Researcher: The target is a bacterial HicB family antitoxin from a type II toxin-antitoxin system.

Target sequence: MKDRKYRVVFERDESGAWIARVPSVRGCHTHGRTLDQARRRIREALGLWVDDADRAELVEDIRLPTSIKEVISRSRESRREAENRRAKAQEATSRAARTLVDDLHLGLRDTAELLGLSHQRVQQLIRG

Starting binder: SEIRREIARVIRKIRKAKRLIANLIREPRRNRRQVGGRSRRSRRTFRRYRRQIRDLIARLAVLIAKLIRLLIELAR

Backbone model:
């Protein structure tokens, strides 16, 4: 099965609307008041030229100033890092709970006290 | 059966093109008060809508011509 990809360019025009076009398909362009509206409309328009428009991957080229792209990228990176740190802390806490209960034979109350967790949370981590 | 499948696809595209054209014709009327008729921005927006409609009408004509050819082939 071939993966069909179409590059779609989104630009803001002088009226503030989003203009969408598919460079590889002449005549395939539209607009929307929002990016999401333009996105939906360009896929619909593409279907006039190609049969696989509903399944095709649209490779989006959203035209924004580079400084704005950098701001967006930093926001996404920072969120990704926070999620990774949260996942690592969760894993470390689970290992600690199992070590305290299984290796040191501490009760669930003492384990919860040492980890700063609820009794119920330690029980979930050990029995779970 | 291959010709019939292609005819069905073309008919669906024709219906879609007609709907998209109708929608584009209606949008300038909805936005008339916001944009005004005199500004350079208003004229560029109007030209873009006209081009989009023109290109859709051209695509519709191609689809209709294709449908006619397929119907002739089916009749043979």

Modeller: All structures and binding effects here are predicted by computation, not measured.

Researcher: What does Leu24→Met do in the binder's first helix, where the leucine grazes target His31?

Modeller: Computed binding is unchanged, so the starting design remains the parent. Methionine rests against target Thr30 and His31, but the extra contact seems to add little.

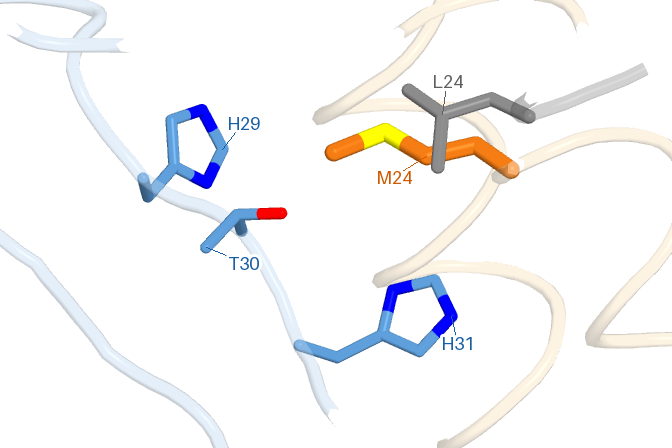
Leu24→Met, with the old side chain gray, the new one orange, and target His29, Thr30 and His31 blue. Throughout, dashed lines are the polar contacts of just the one model drawn; some don't hold up in repeat predictions, and the text doesn't count them.

Researcher: And Lys16→Phe + Arg41→Asn? Binder Lys16 lies against target Glu44 and Leu48, while binder Arg41, in the second helix, hydrogen-bonds to the backbone of target Glu14.

Modeller: This candidate scores below the parent. Phenylalanine only brushes the lysine's partners, and asparagine touches Glu14 without the hydrogen bond. Either loss could matter.

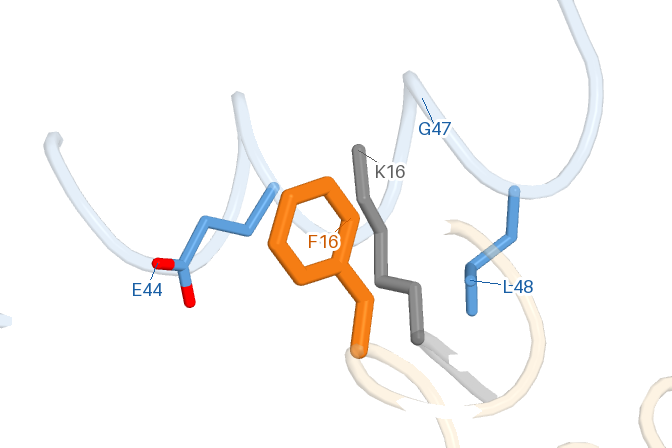
Lys16→Phe beside target Glu44, Gly47 and Leu48.

Researcher: What about Lys16→Gln + Arg59→Lys? Besides that same lysine, it changes a second-helix arginine that contacts target Leu48 and Trp49 and hydrogen-bonds to the Leu48 backbone.

Modeller: The predicted effect is negative. Binder Lys59 keeps the arginine's contacts, while Gln16 retains target Glu44 but loses Leu48. That may be the cost, though neither mutation is isolated.

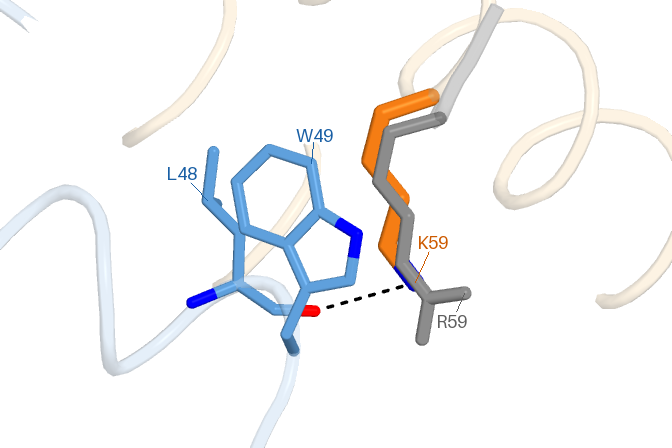
Arg59→Lys with target Leu48 and Trp49.

Researcher: How does Thr45→Val fare? This second-helix threonine lightly touches target Asp13 and Ser15.

Modeller: Computed binding goes up, and this becomes the parent. Valine skims target Asp13, Glu14 and Ser15. Contacts change little, but replacing a hydroxyl with a methyl may favor the helix or make partial burial easier.

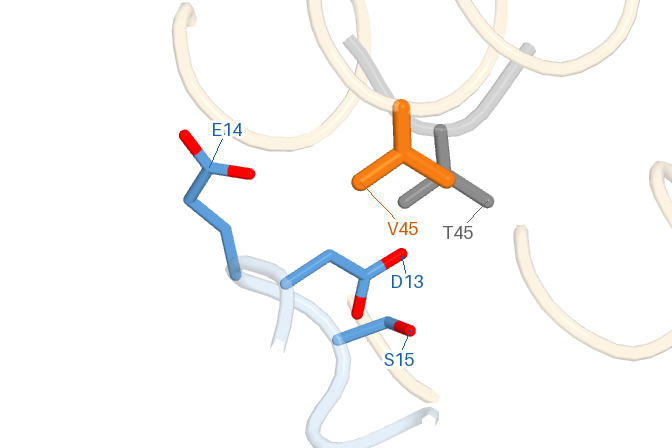
Thr45→Val near target Asp13, Glu14 and Ser15.

Researcher: What of Asn23→Glu + Pro28→Met, at two first-helix positions without lasting target contact?

Modeller: The modelled interface improves, and both mutations carry forward. Binder Glu23 forms a salt bridge with target Arg41, while Met28 finds no steady partner. The charge pair could help, as could removing a proline from a helix.

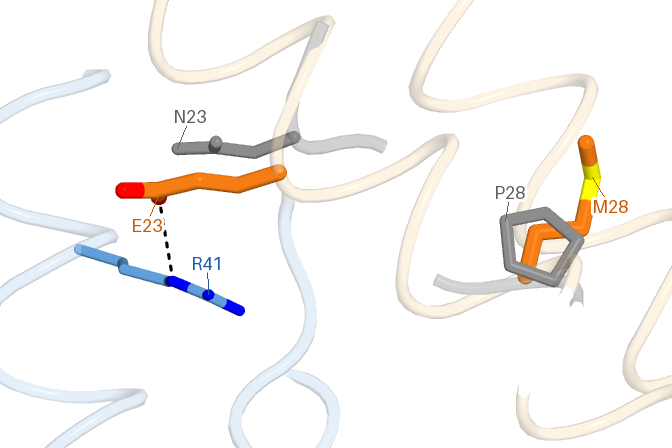
Asn23→Glu + Pro28→Met with target Arg41.

Researcher: And Arg59→Ala + Lys66→Arg? The binder's Arg59 holds target Leu48 and Trp49, whereas its Lys66 makes no stable contact.

Modeller: Computed binding goes down sharply. Alanine keeps only Trp49, and a new salt bridge from binder Arg66 to target Asp51 does not rescue the pair. Losing Leu48 may contribute, but the blame cannot be assigned.

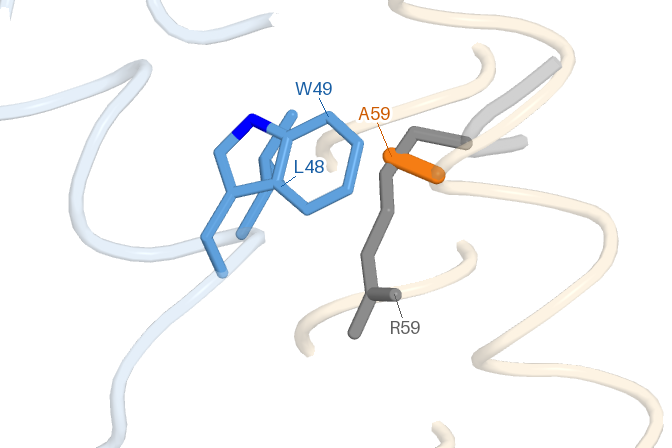
Arg59→Ala beside target Leu48 and Trp49.

Researcher: Suppose the pair is Gln52→Met + Arg59→Ala. Binder Gln52, in the second helix, sits against target His29, Thr30 and His31, hydrogen-bonding to His31 and the Thr30 backbone.

Modeller: That scores below the parent. Methionine touches target Ile19, His29 and Thr30 without those bonds, and alanine again loses target Leu48. Loosening two sites together may be the problem.

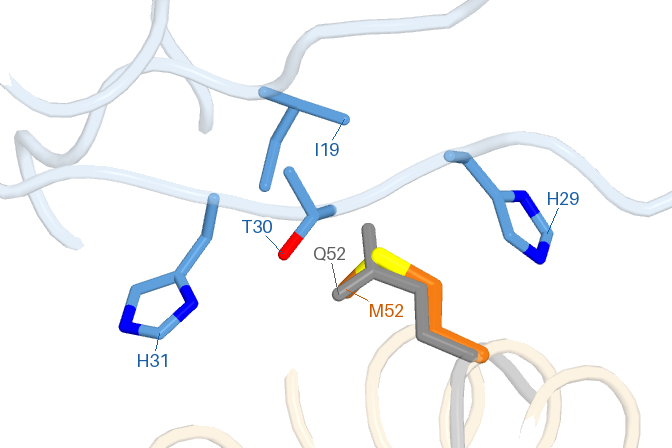
Gln52→Met among target Ile19, His29, Thr30 and His31.

Researcher: What happens when Gln52→Ile alone replaces that hydrogen-bonding glutamine?

Modeller: The predicted effect is neutral, and the parent stays. Isoleucine covers the same three target residues, so nonpolar packing may make up for the missing bonds.

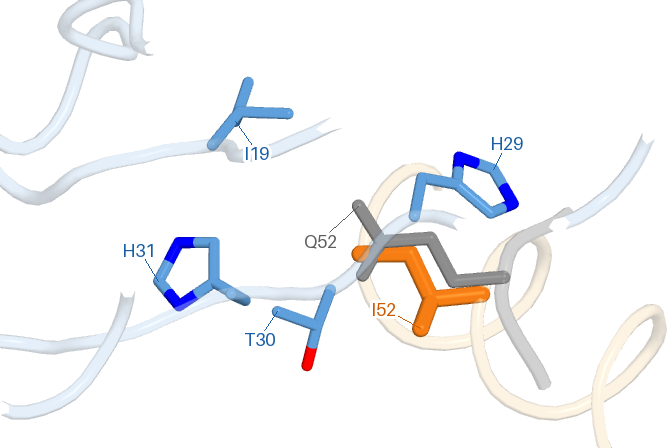
Gln52→Ile among target Ile19, His29, Thr30 and His31.

Researcher: How about Tyr49→Ile + Arg59→Val? On the binder's second helix, Tyr49 leans on target His31, and Arg59 bonds to the backbone of target Leu48.

Modeller: The modelled interface deteriorates greatly. Isoleucine loses steady contact with the target, while valine touches target Leu48 and Trp49 without the hydrogen bond. The missing aromatic ring is a plausible cause, though not an isolated one.

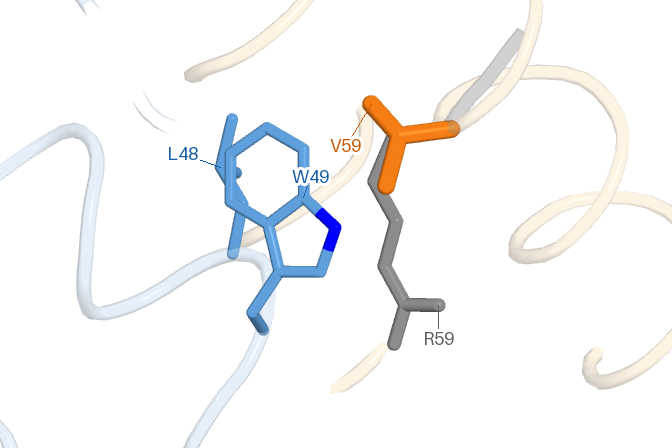
Arg59→Val with target Leu48 and Trp49.

Researcher: And Lys16→Thr + Glu27→Asp? In this parent, binder Lys16 only grazes target Glu44 and Leu48, and binder Glu27 forms a salt bridge with target Arg41.

Modeller: The predicted effect is positive, making this the parent. Threonine settles against Glu44 and Leu48, and aspartate keeps the bridge. Binder Leu20 also gains contact with target Arg41, and binder Asn31 hydrogen-bonds to target Ser15. The shorter side chains may together seat the first helix better.

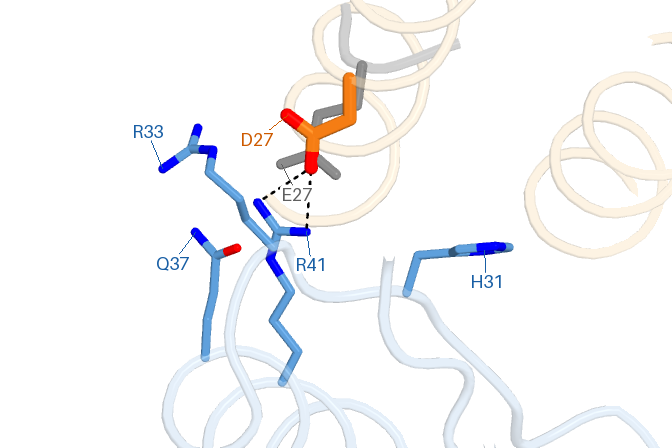
Glu27→Asp near target His31, Arg33, Gln37 and Arg41.

Researcher: What does Tyr49→Phe + Gln52→Ile do? Both original residues touch target His31, and the glutamine supplies its hydrogen bonds.

Modeller: It scores level with the parent and is not kept. Phenylalanine still meets His31, and isoleucine contacts target His29 and Thr30. The tyrosine's hydroxyl looks dispensable when the ring remains.

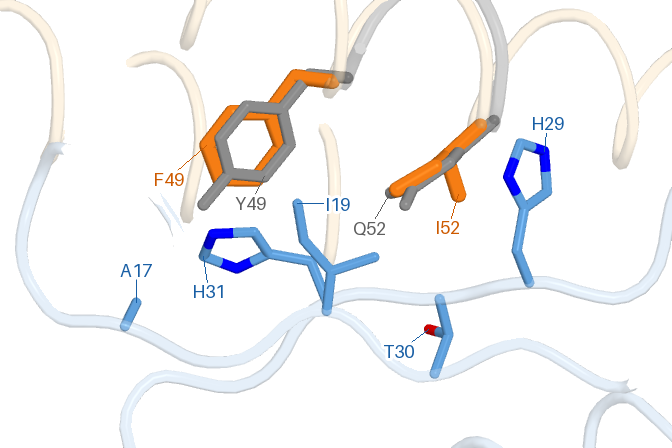
Tyr49→Phe + Gln52→Ile with target Ala17, Ile19, His29, Thr30 and His31.

Researcher: What about Arg59→Ala by itself, at the contact with target Leu48 and Trp49?

Modeller: Computed binding holds steady, and the parent stays. Alanine keeps only Trp49, but binder Lys13 gains a hydrogen bond to the backbone of target Gly47, and binder Glu23 pairs with target Arg40. These may compensate. The earlier losses involving this mutation could therefore reflect its partner mutations or the older parent.

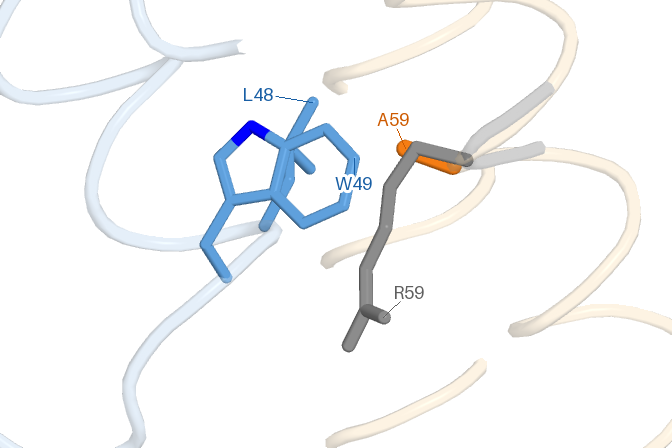
Arg59→Ala next to target Leu48 and Trp49.

Researcher: And Leu24→Asp, where the binder's leucine now rests on target His31?

Modeller: Computed binding goes down. Aspartate only skims target Thr30 and His31, and binder Thr16, Leu20 and Glu23 lose some packing, despite new polar contacts elsewhere. Since methionine is tolerated, this position probably prefers a nonpolar side chain.

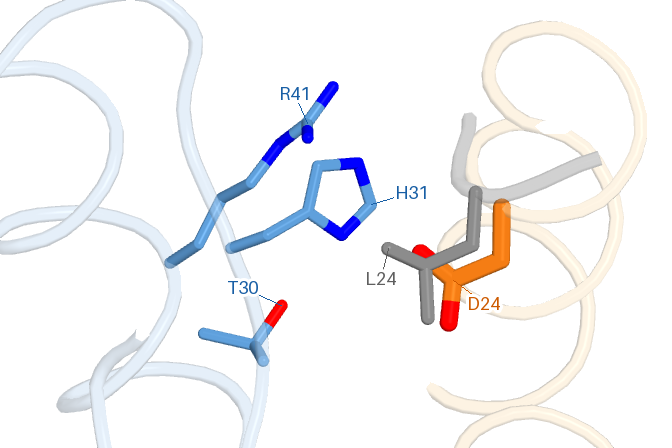
Leu24→Asp near target Thr30, His31 and Arg41.

Researcher: How does Leu20→Ala + Gln52→Lys fare? Binder Leu20 nestles against target Arg41, Glu44 and Ala45, while the glutamine spans target His29 to His31.

Modeller: It scores far below the parent. No reliable binding arrangement emerges, so new contacts cannot be described. Removing hydrophobic bulk could hurt, as could placing a charge against the target strand.

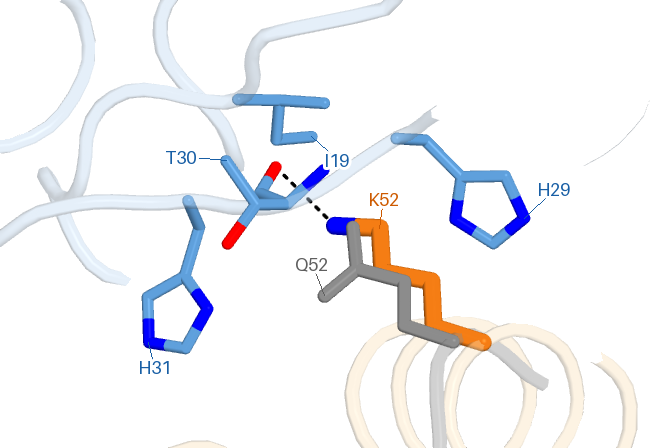
Gln52→Lys with target Ile19, His29, Thr30 and His31.

Researcher: What of Arg30→Glu + Asn31→Gln? Binder Arg30 sits near the similarly charged target Arg33, and the asparagine hydrogen-bonds to target Ser15.

Modeller: The predicted effect is negligible, so neither is kept. The repulsion disappears without a new salt bridge, and glutamine merely brushes Ser15. A gain and a loss may cancel.

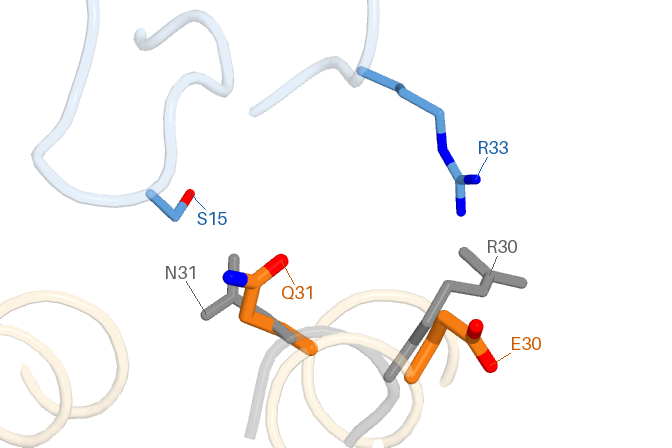
Arg30→Glu + Asn31→Gln beside target Ser15 and Arg33.

Researcher: And Arg51→Val + Gln52→Met? Both binder residues lie against target His29, with the glutamine also bonding to target Thr30 and His31.

Modeller: The modelled interface deteriorates. Valine hardly reaches His29, and methionine keeps the packing without the hydrogen bonds. Isoleucine manages without those bonds too, so reduced His29 contact or methionine's flexibility is a likelier cause.

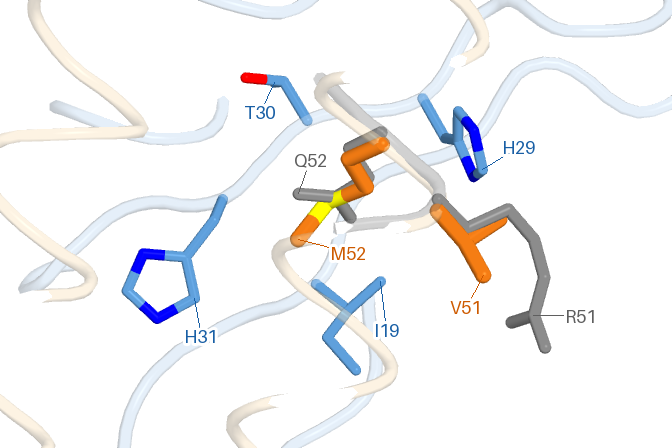
Arg51→Val + Gln52→Met among target Ile19, His29, Thr30 and His31.

Researcher: What does the reversal Glu23→Asn do? The binder's glutamate both touches target Arg41 and pairs with its charge.

Modeller: Computed binding is about the same, and the parent stays. Asparagine keeps the contact without the salt bridge. The earlier gain may thus owe more to Pro28→Met, although the parent has changed since.

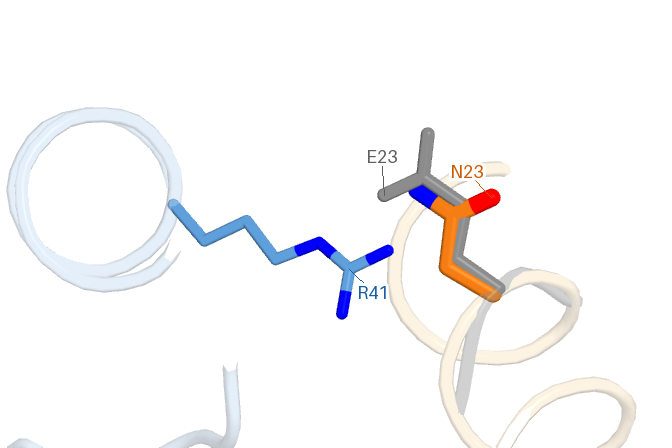
Glu23→Asn beside target Arg41.

Researcher: Which candidate is best overall?

Modeller: The one carrying Lys16→Thr + Asn23→Glu + Glu27→Asp + Pro28→Met + Thr45→Val. It scores far above the start, and its interface is predicted with confidence.

Final binder: SEIRREIARVIRKIRTAKRLIAELIRDMRRNRRQVGGRSRRSRRVFRRYRRQIRDLIARLAVLIAKLIRLLIELAR

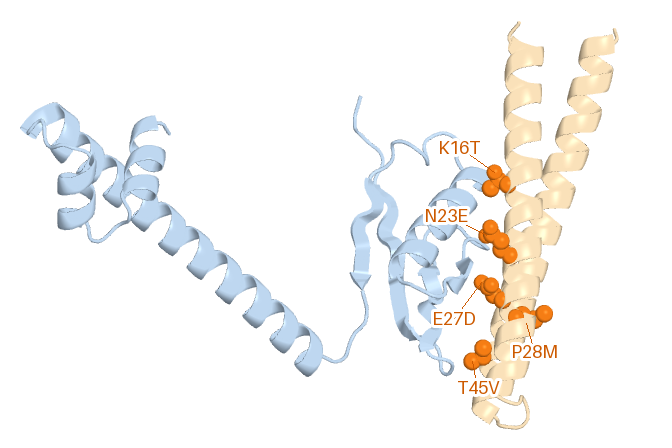
The final complex, with the target pale blue, the binder pale orange, and side chains that differ from the start as orange spheres.

Researcher: What does this target want from a binder?

Modeller: The predictions favor a first helix that covers the target's Arg41 to Leu48 stretch with binder Thr16, Ala17 and Leu20, and meets target His31 with a nonpolar residue at 24. Complementary charges surround that patch: binder Lys13 pairs with target Asp51, Arg19 with target Glu44, and Asp27 with target Arg41. A second acid at binder position 23 is optional.

On the binder's second helix, they favor valine at 45 beside target Glu14 and Ser15, the only gain traced to a single mutation. Along target His29 to His31, they support an aromatic ring at binder position 49, arginine at 51, and glutamine or isoleucine at 52.

They argue against aspartate at binder position 24 and, less certainly because the mutations come paired, against proline at 28, phenylalanine or glutamine at 16, alanine at 20, and lysine or methionine at 52. Binder Arg59 can become alanine alone in the final design, but every pair that changes it lowers computed binding.